Client: The target is an HMA domain-containing protein from Pseudomonadota, possibly just one domain of it: MNIADIMLHVPADLSTKDRDNIERDIQGCDGVVSVHFSKVDAHLLEVAYDPQVVDSDTLRRHVAERGLAVSKIGL
The starting binder is this nanobody: EVQLVESGGGLVQAGGSLRLSCAASGRTSSILIMGWFRQAPGKERTFVARIIWVIGSTYYADSVKGRFTISRDNAKNTVYLQMNSLKPEDTAIYYCAAAGKSDYRSGYKYWGQGTQVTVSS

The two are predicted to dock like this:
């Protein structure tokens, strides 16, 4: 299994509940290994995934569909 | 492996302005995020502002919004903090800090020595 990492920037000030919901939803996507809002900054979402199963733009779109601005930062 | 050096601190009257600089050296291509923190005498270090290096996105503590501006100069690997409308409660040692792309999970790992800002009434 090949594991890739991406950082998603979510500028909105999200509640703890919203952050938990996003983590749960993304964790449920095929190919996602782990997902966490970063301890260094609550506006940064860390995702580890299998790029043979899902691509990073699909992960970004999934978060953005909640009506949030989201951009990718390569790690 | 990243070294940070602050400058620009000093004594200023309330209502005045100062511009702090933080020059980064070493493996600066690995920087994910840079920020400013401050520590008043006898108090805990608190967040002031940060900039996400690649995308330039800024974020500020409520206490400084509208008065302070964080910015960067990519060519000089330098971050600035423009501090306007200074108040005595802004008196503190200001620290520049950075988190790297490979070690950000440990938080802000790289710190400068600090620069003193004193705002007189």
Where do they meet?

Consultant: The site covers the target's strand residues Asp5, Met7, His9, Leu44, Glu46 and Ser71 to Ile73, plus Asp13, Ser38 to Asp41, His43, Gly74 and Leu75 in loops. All three nanobody CDRs take part. Numbering runs sequentially along each chain, without an antibody scheme. Every structure and effect on binding here is computed rather than measured.

Client: Call the best design so far the template. Is the R50L, K101T mutant a stronger binder than the template, or a weaker one?

Consultant: A far weaker one, by prediction. In the template, Arg50 of CDR2 forms a salt bridge with the target's Asp41, while Lys101 of CDR3 only grazes the target's Gly74 and Leu75. Leucine cannot pair with a carboxylate, which may explain the loss, but the mutant has no reliable pose to inspect.

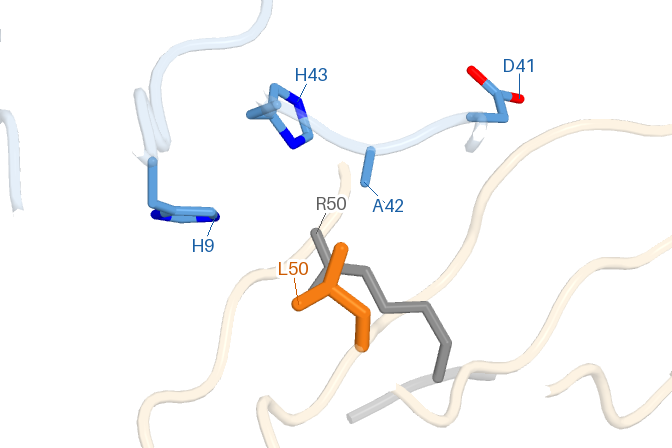
R50L beside the target's His9, Asp41 and His43, with the old side chain gray, the new one orange and target residues blue. In every panel, a dashed line is a polar contact in that particular model; the text counts only contacts that most of the models share.

Client: How is binding affected by I52F with S57L?

Consultant: Very negatively, the prediction says. Both sit in CDR2, where Ile52 rests against the target's His9 and Leu44, and Ser57 hydrogen-bonds to that histidine. A phenyl ring may be too bulky here, and leucine has no hydroxyl, though the mutant's placement is too uncertain to confirm either idea.

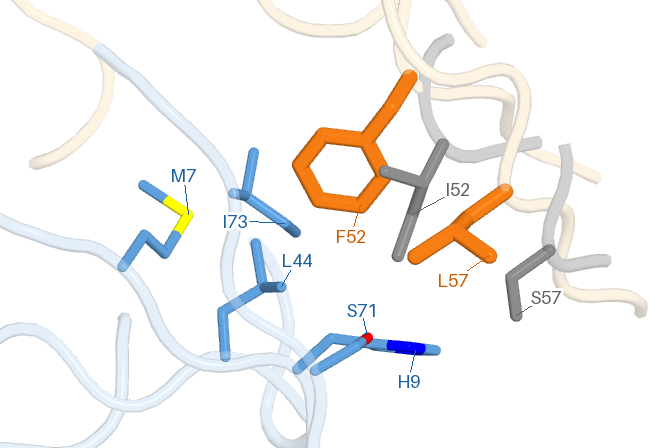
I52F and S57L with the target's Met7, His9, Leu44 and Ile73.

Client: Does I52V with R105L undermine what the template already does well?

Consultant: Yes, it is predicted to undermine it badly, leaving no dependable pose. Valine shortens the side chain facing the target's His9 and Leu44, while leucine in CDR3 removes the charge that pairs Arg105 with the target's Glu46. Either could be responsible.

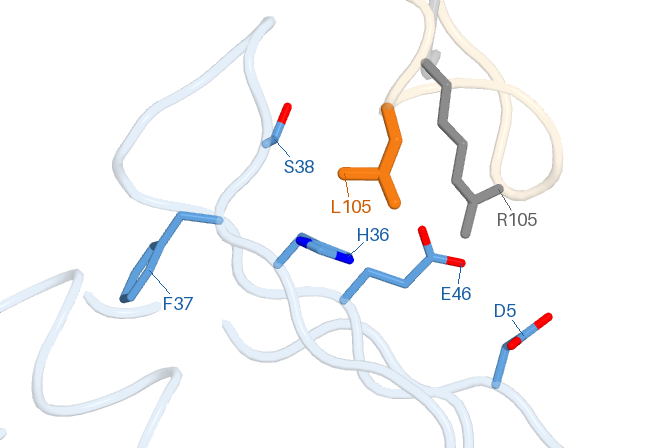
R105L near the target's Asp5, Ser38 and Glu46.

Client: Does I52T with Y59W make this a better binder?

Consultant: No, a much worse one in the modelling, with no settled complex. Tyr59 in CDR2 hydrogen-bonds to the target's Asp13 and lies against its His43. Tryptophan stays aromatic but is larger and lacks the hydroxyl, while threonine puts a polar group near the target's Leu44.

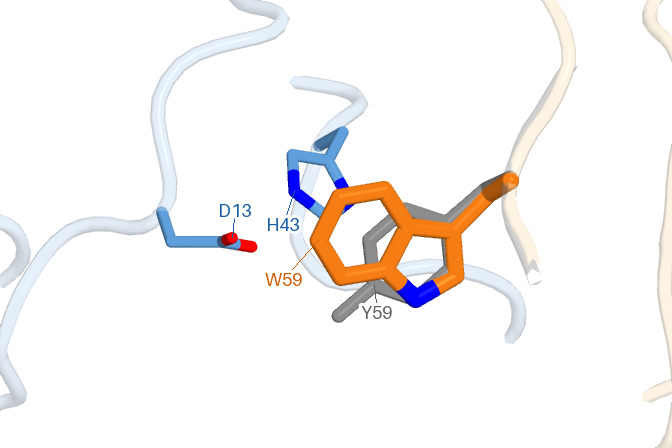
Y59W, laid onto the template's pose, with the target's Asp13 and His43.

Client: Is the L32F, R105Y mutant stronger or weaker?

Consultant: Much weaker, as computed, and its position on the target is unclear. Leu32 in CDR1 touches the target's Met7, and phenylalanine needs more room. Tyrosine at 105 can donate a hydrogen bond, but cannot reproduce arginine's salt bridge to the target's Glu46.

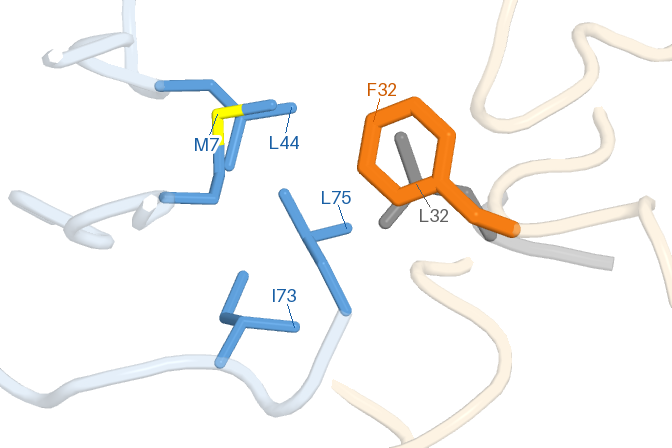
L32F among the target's Met7, Leu44, Ile73 and Leu75.

Client: What do V54S and K101P do to binding?

Consultant: They are expected to hurt it severely, and no trustworthy pose emerges. The contacts don't explain this, since Val54 in CDR2 has no steady partner and Lys101 only brushes the target. Proline restricts the backbone, so a distorted CDR3 is one possibility.

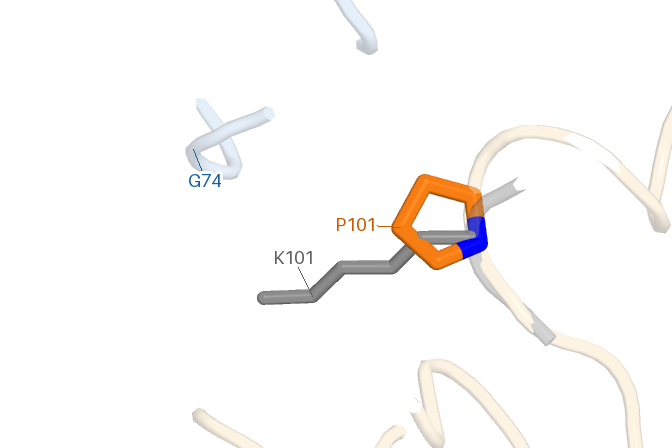
K101P next to the target's Gly74.

Client: Do I55R and S57G undermine the template?

Consultant: Yes, heavily, according to the prediction. Ile55 in CDR2 lies against the target's His9 and Ile73, where a long, charged arginine may fit poorly. Glycine gives up Ser57's hydrogen bond to His9 and could loosen the loop. Without a reliable complex, both remain inferences.

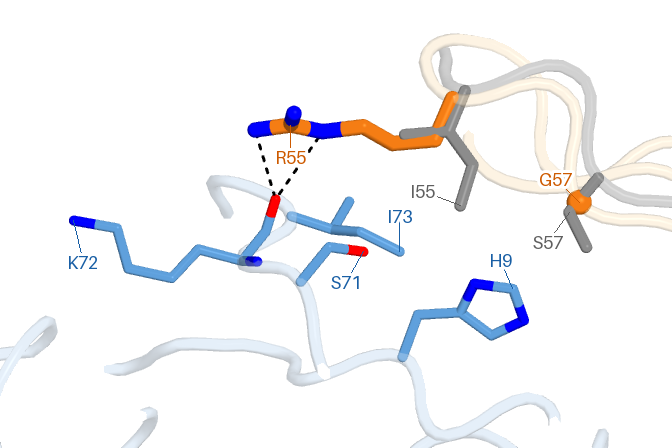
I55R and S57G with the target's His9 and Ser71 to Ile73.

Client: Do L32I and R50L give a better binder?

Consultant: No, a far poorer one is predicted, with no clear way to dock. Isoleucine keeps the hydrophobic character that suits the target's Met7, but branches closer to the backbone. R50L again removes the salt bridge to the target's Asp41, making it the likelier suspect.

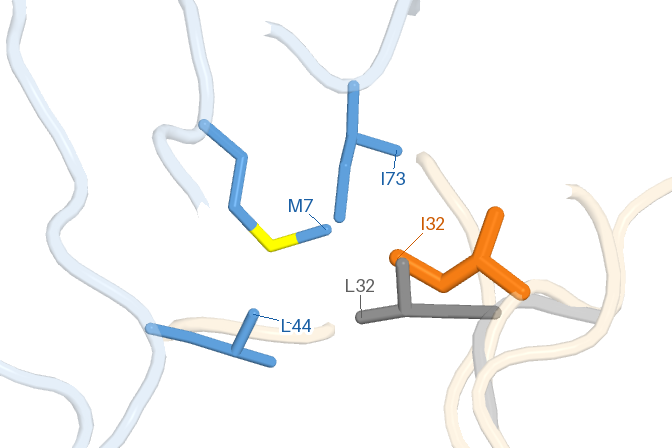
L32I beside the target's Met7, Leu44 and Ile73.

Client: Which describes the Y59N, K101Y mutant, stronger or weaker?

Consultant: Weaker by a wide predicted margin, and it cannot be placed with confidence. Asparagine can hydrogen-bond, but is probably too short to reach the target's Asp13 and cover His43 as Tyr59 does. The other change trades a flexible, charged lysine for a ring near the target's Gly74.

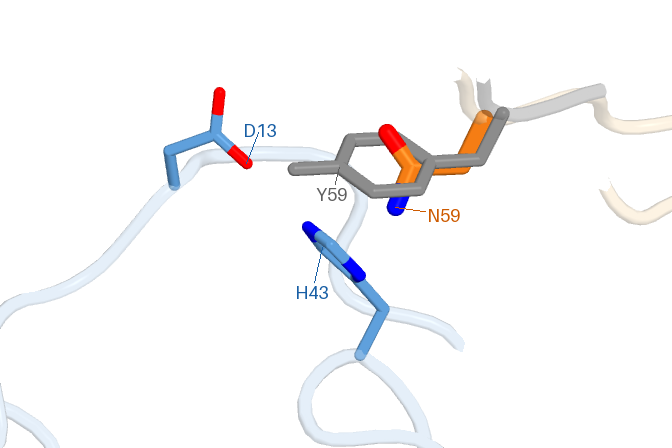
Y59N with the target's Asp13 and His43.

Client: How does binding respond to L32F with Y108F?

Consultant: It drops sharply in the modelling, leaving no convincing pose. Tyr108 in CDR3 leans on the target's Val40, and phenylalanine keeps the ring for that job. Suspicion therefore falls on L32F crowding the target's Met7, though the lost hydroxyl might matter too.

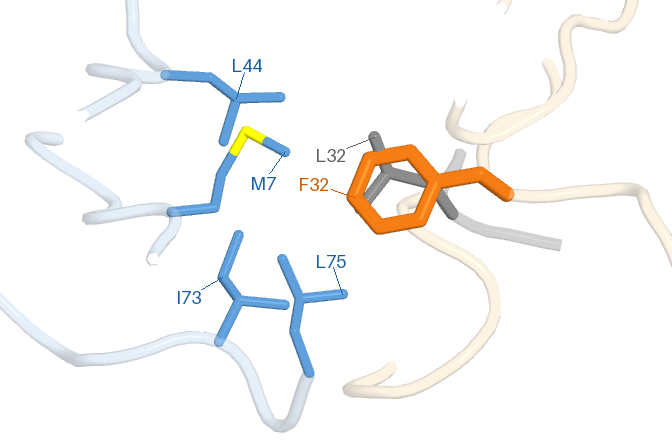
L32F facing the target's Met7, Leu44, Ile73 and Leu75.

Client: Does I52L with Y59R undermine the template's hold?

Consultant: Yes, the computed loss is large and the docking uncertain. Leucine is a modest reshaping of the side chain against the target's His9 and Leu44. Arginine is more drastic: it could in principle pair with the target's Asp13, but sacrifices the ring that lies on His43.

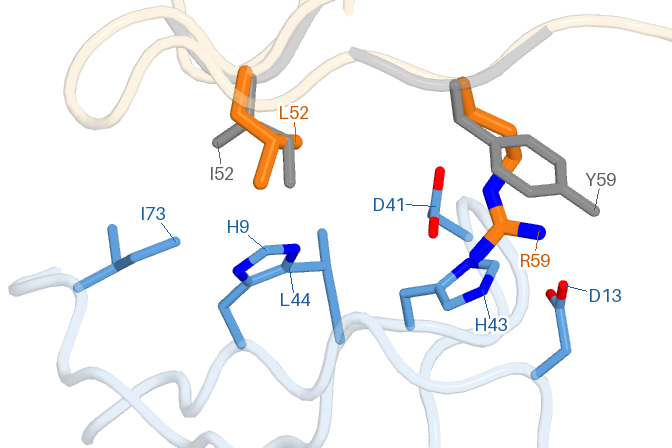
I52L and Y59R, laid onto the template's pose, with the target's His9, Asp13, His43 and Leu44.

Client: Is the binder any better with R50H and S57K?

Consultant: No, it is predicted to be worse, though it keeps a defined pose. His50 touches and hydrogen-bonds to the target's Asp41 in place of the salt bridge, and Lys57 lies against the target's His9 without serine's hydrogen bond.

Other binder residues shift too. Ile33 moves from Asp41 to Val40, Ile52 loses His9, Tyr59 switches its hydrogen bond from Asp13 to His9, and Arg105 gains a salt bridge to Asp5. Apparently the new contacts don't repay the lost ones.

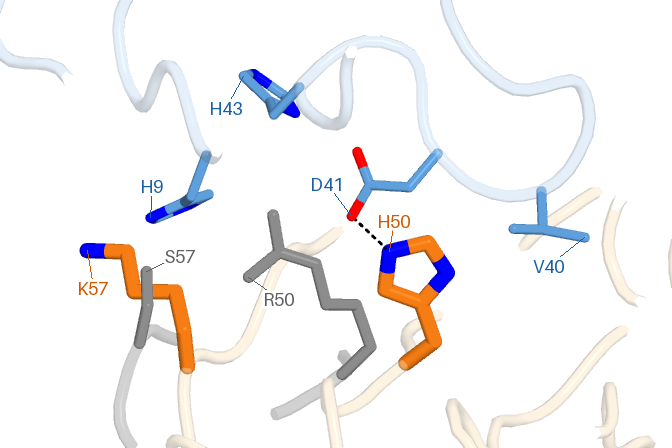
R50H and S57K with the target's His9, Val40, Asp41 and His43.

Client: Is the V54E, I55L mutant the stronger binder or the weaker?

Consultant: The stronger, by prediction, so it becomes the template. Glu54 settles against the target's Ile73, where valine had no steady contact. Leu55 keeps the target's His9 and Ile73 and also reaches Ser71. In CDR3, Lys101 gains a hydrogen bond to the backbone of the target's Gly74. Glutamate forms no salt bridge, so fuller coverage of this strand is a plausible reason, but the credit belongs to the pair.

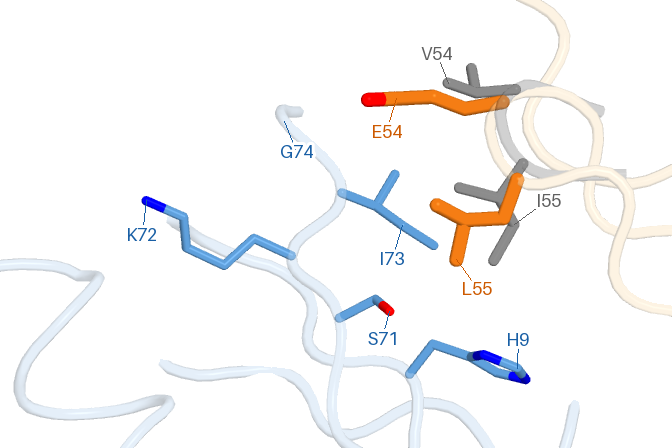
V54E and I55L with the target's His9 and Ser71 to Gly74.

Client: How is binding affected by adding I52L and S57E?

Consultant: Positively, in the prediction, and both carry forward into the template. Leu52 keeps isoleucine's contacts with the target's His9 and Leu44. Glu57 rests on His9 instead of hydrogen-bonding to it, and the binder's Tyr104 loses its hydrogen bond to the target's Glu46.

These contacts don't explain the gain, but they suggest that neither hydrogen bond is essential. They also show that Leu52 can be accommodated, pointing to Y59R in the earlier pairing, although the template has since changed.

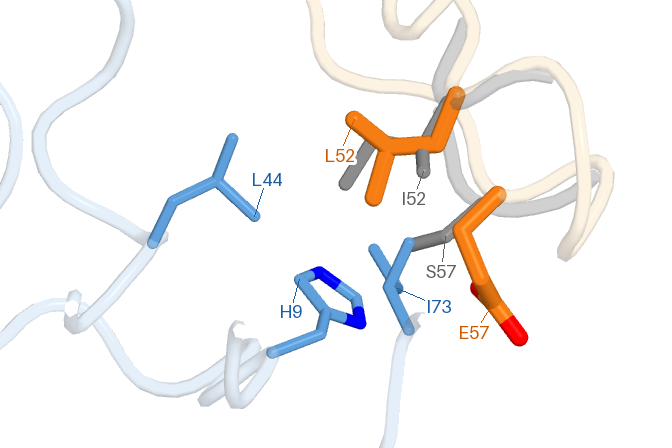
I52L and S57E with the target's His9, Leu44 and Ile73.

Client: Do K101E and Y104E undermine this template?

Consultant: Yes, the expected damage is severe, with no credible pose. Lys101 now bonds to the target's Gly74 backbone and touches Leu75, while Tyr104 spans the target's Met7, Val40, Glu46 and Leu75. The changes reverse the lysine's charge and replace that broad ring with an acid near Glu46, probably adding repulsion to lost packing.

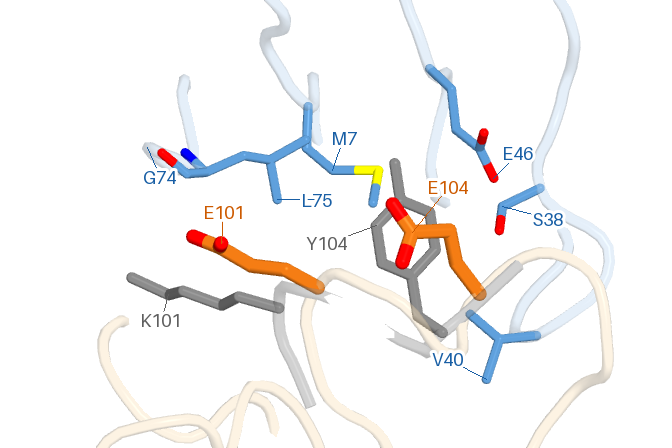
K101E and Y104E, laid onto the template's pose, with the target's Met7, Val40, Glu46, Gly74 and Leu75.

Client: Does I33T with R50M make it a better binder?

Consultant: No, a far worse one, as modelled, and its placement is unresolved. Ile33 in CDR1 and Arg50 both meet the target's Asp41. Threonine offers less surface, and methionine has much of arginine's length but no charge, so the pair likely weakens both the packing and the electrostatic attraction there.

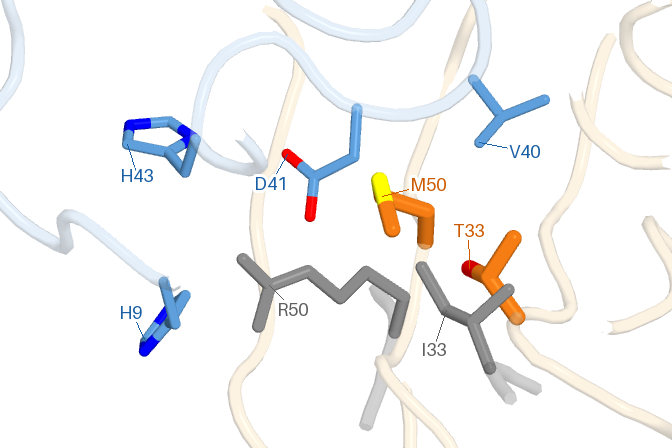
I33T and R50M with the target's His9, Val40, Asp41 and His43.

Client: Which design comes out best overall?

Consultant: The one carrying I52L, V54E, I55L and S57E, all in CDR2. It has a confidently modelled interface and is predicted to bind far better than the start. Its sequence is: EVQLVESGGGLVQAGGSLRLSCAASGRTSSILIMGWFRQAPGKERTFVARILWELGETYYADSVKGRFTISRDNAKNTVYLQMNSLKPEDTAIYYCAAAGKSDYRSGYKYWGQGTQVTVSS

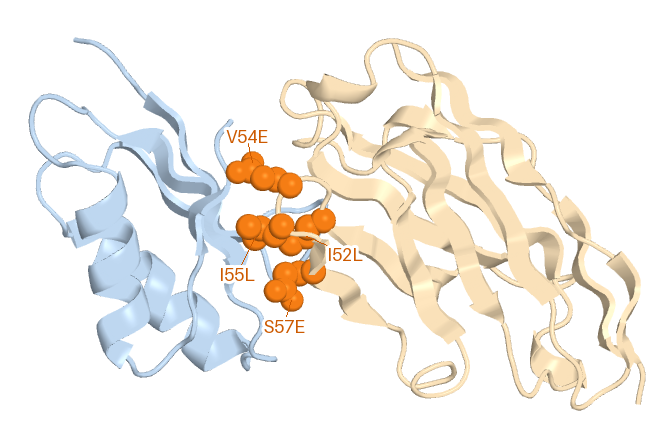
The whole final complex, with the target pale blue, the binder pale orange and side chains that differ from the start as orange spheres.

Client: So what does this target want from a binder?

Consultant: The predictions favor positive charges facing its acids: Arg50 against the target's Asp41, and Arg105 against its Asp5 and Glu46. They favor aromatic rings on the binder too, with Tyr59 at Asp13 and His43, Tyr104 across Met7, Val40, Glu46 and Leu75, and Tyr108 on Val40. The binder's Ile33 supports the Asp41 contact, and Lys101 holds the Gly74 backbone.

Around the target's His9, Leu44 and Ile73, they favor leucines at binder positions 52 and 55, together with glutamates at 54 and 57 that pack against the surface.

They disfavor replacing either arginine, Tyr59 or Lys101, putting an acid at 104, or adding bulk at 32 or 52. Since every change comes with a partner, each of those preferences is an inference from pairs.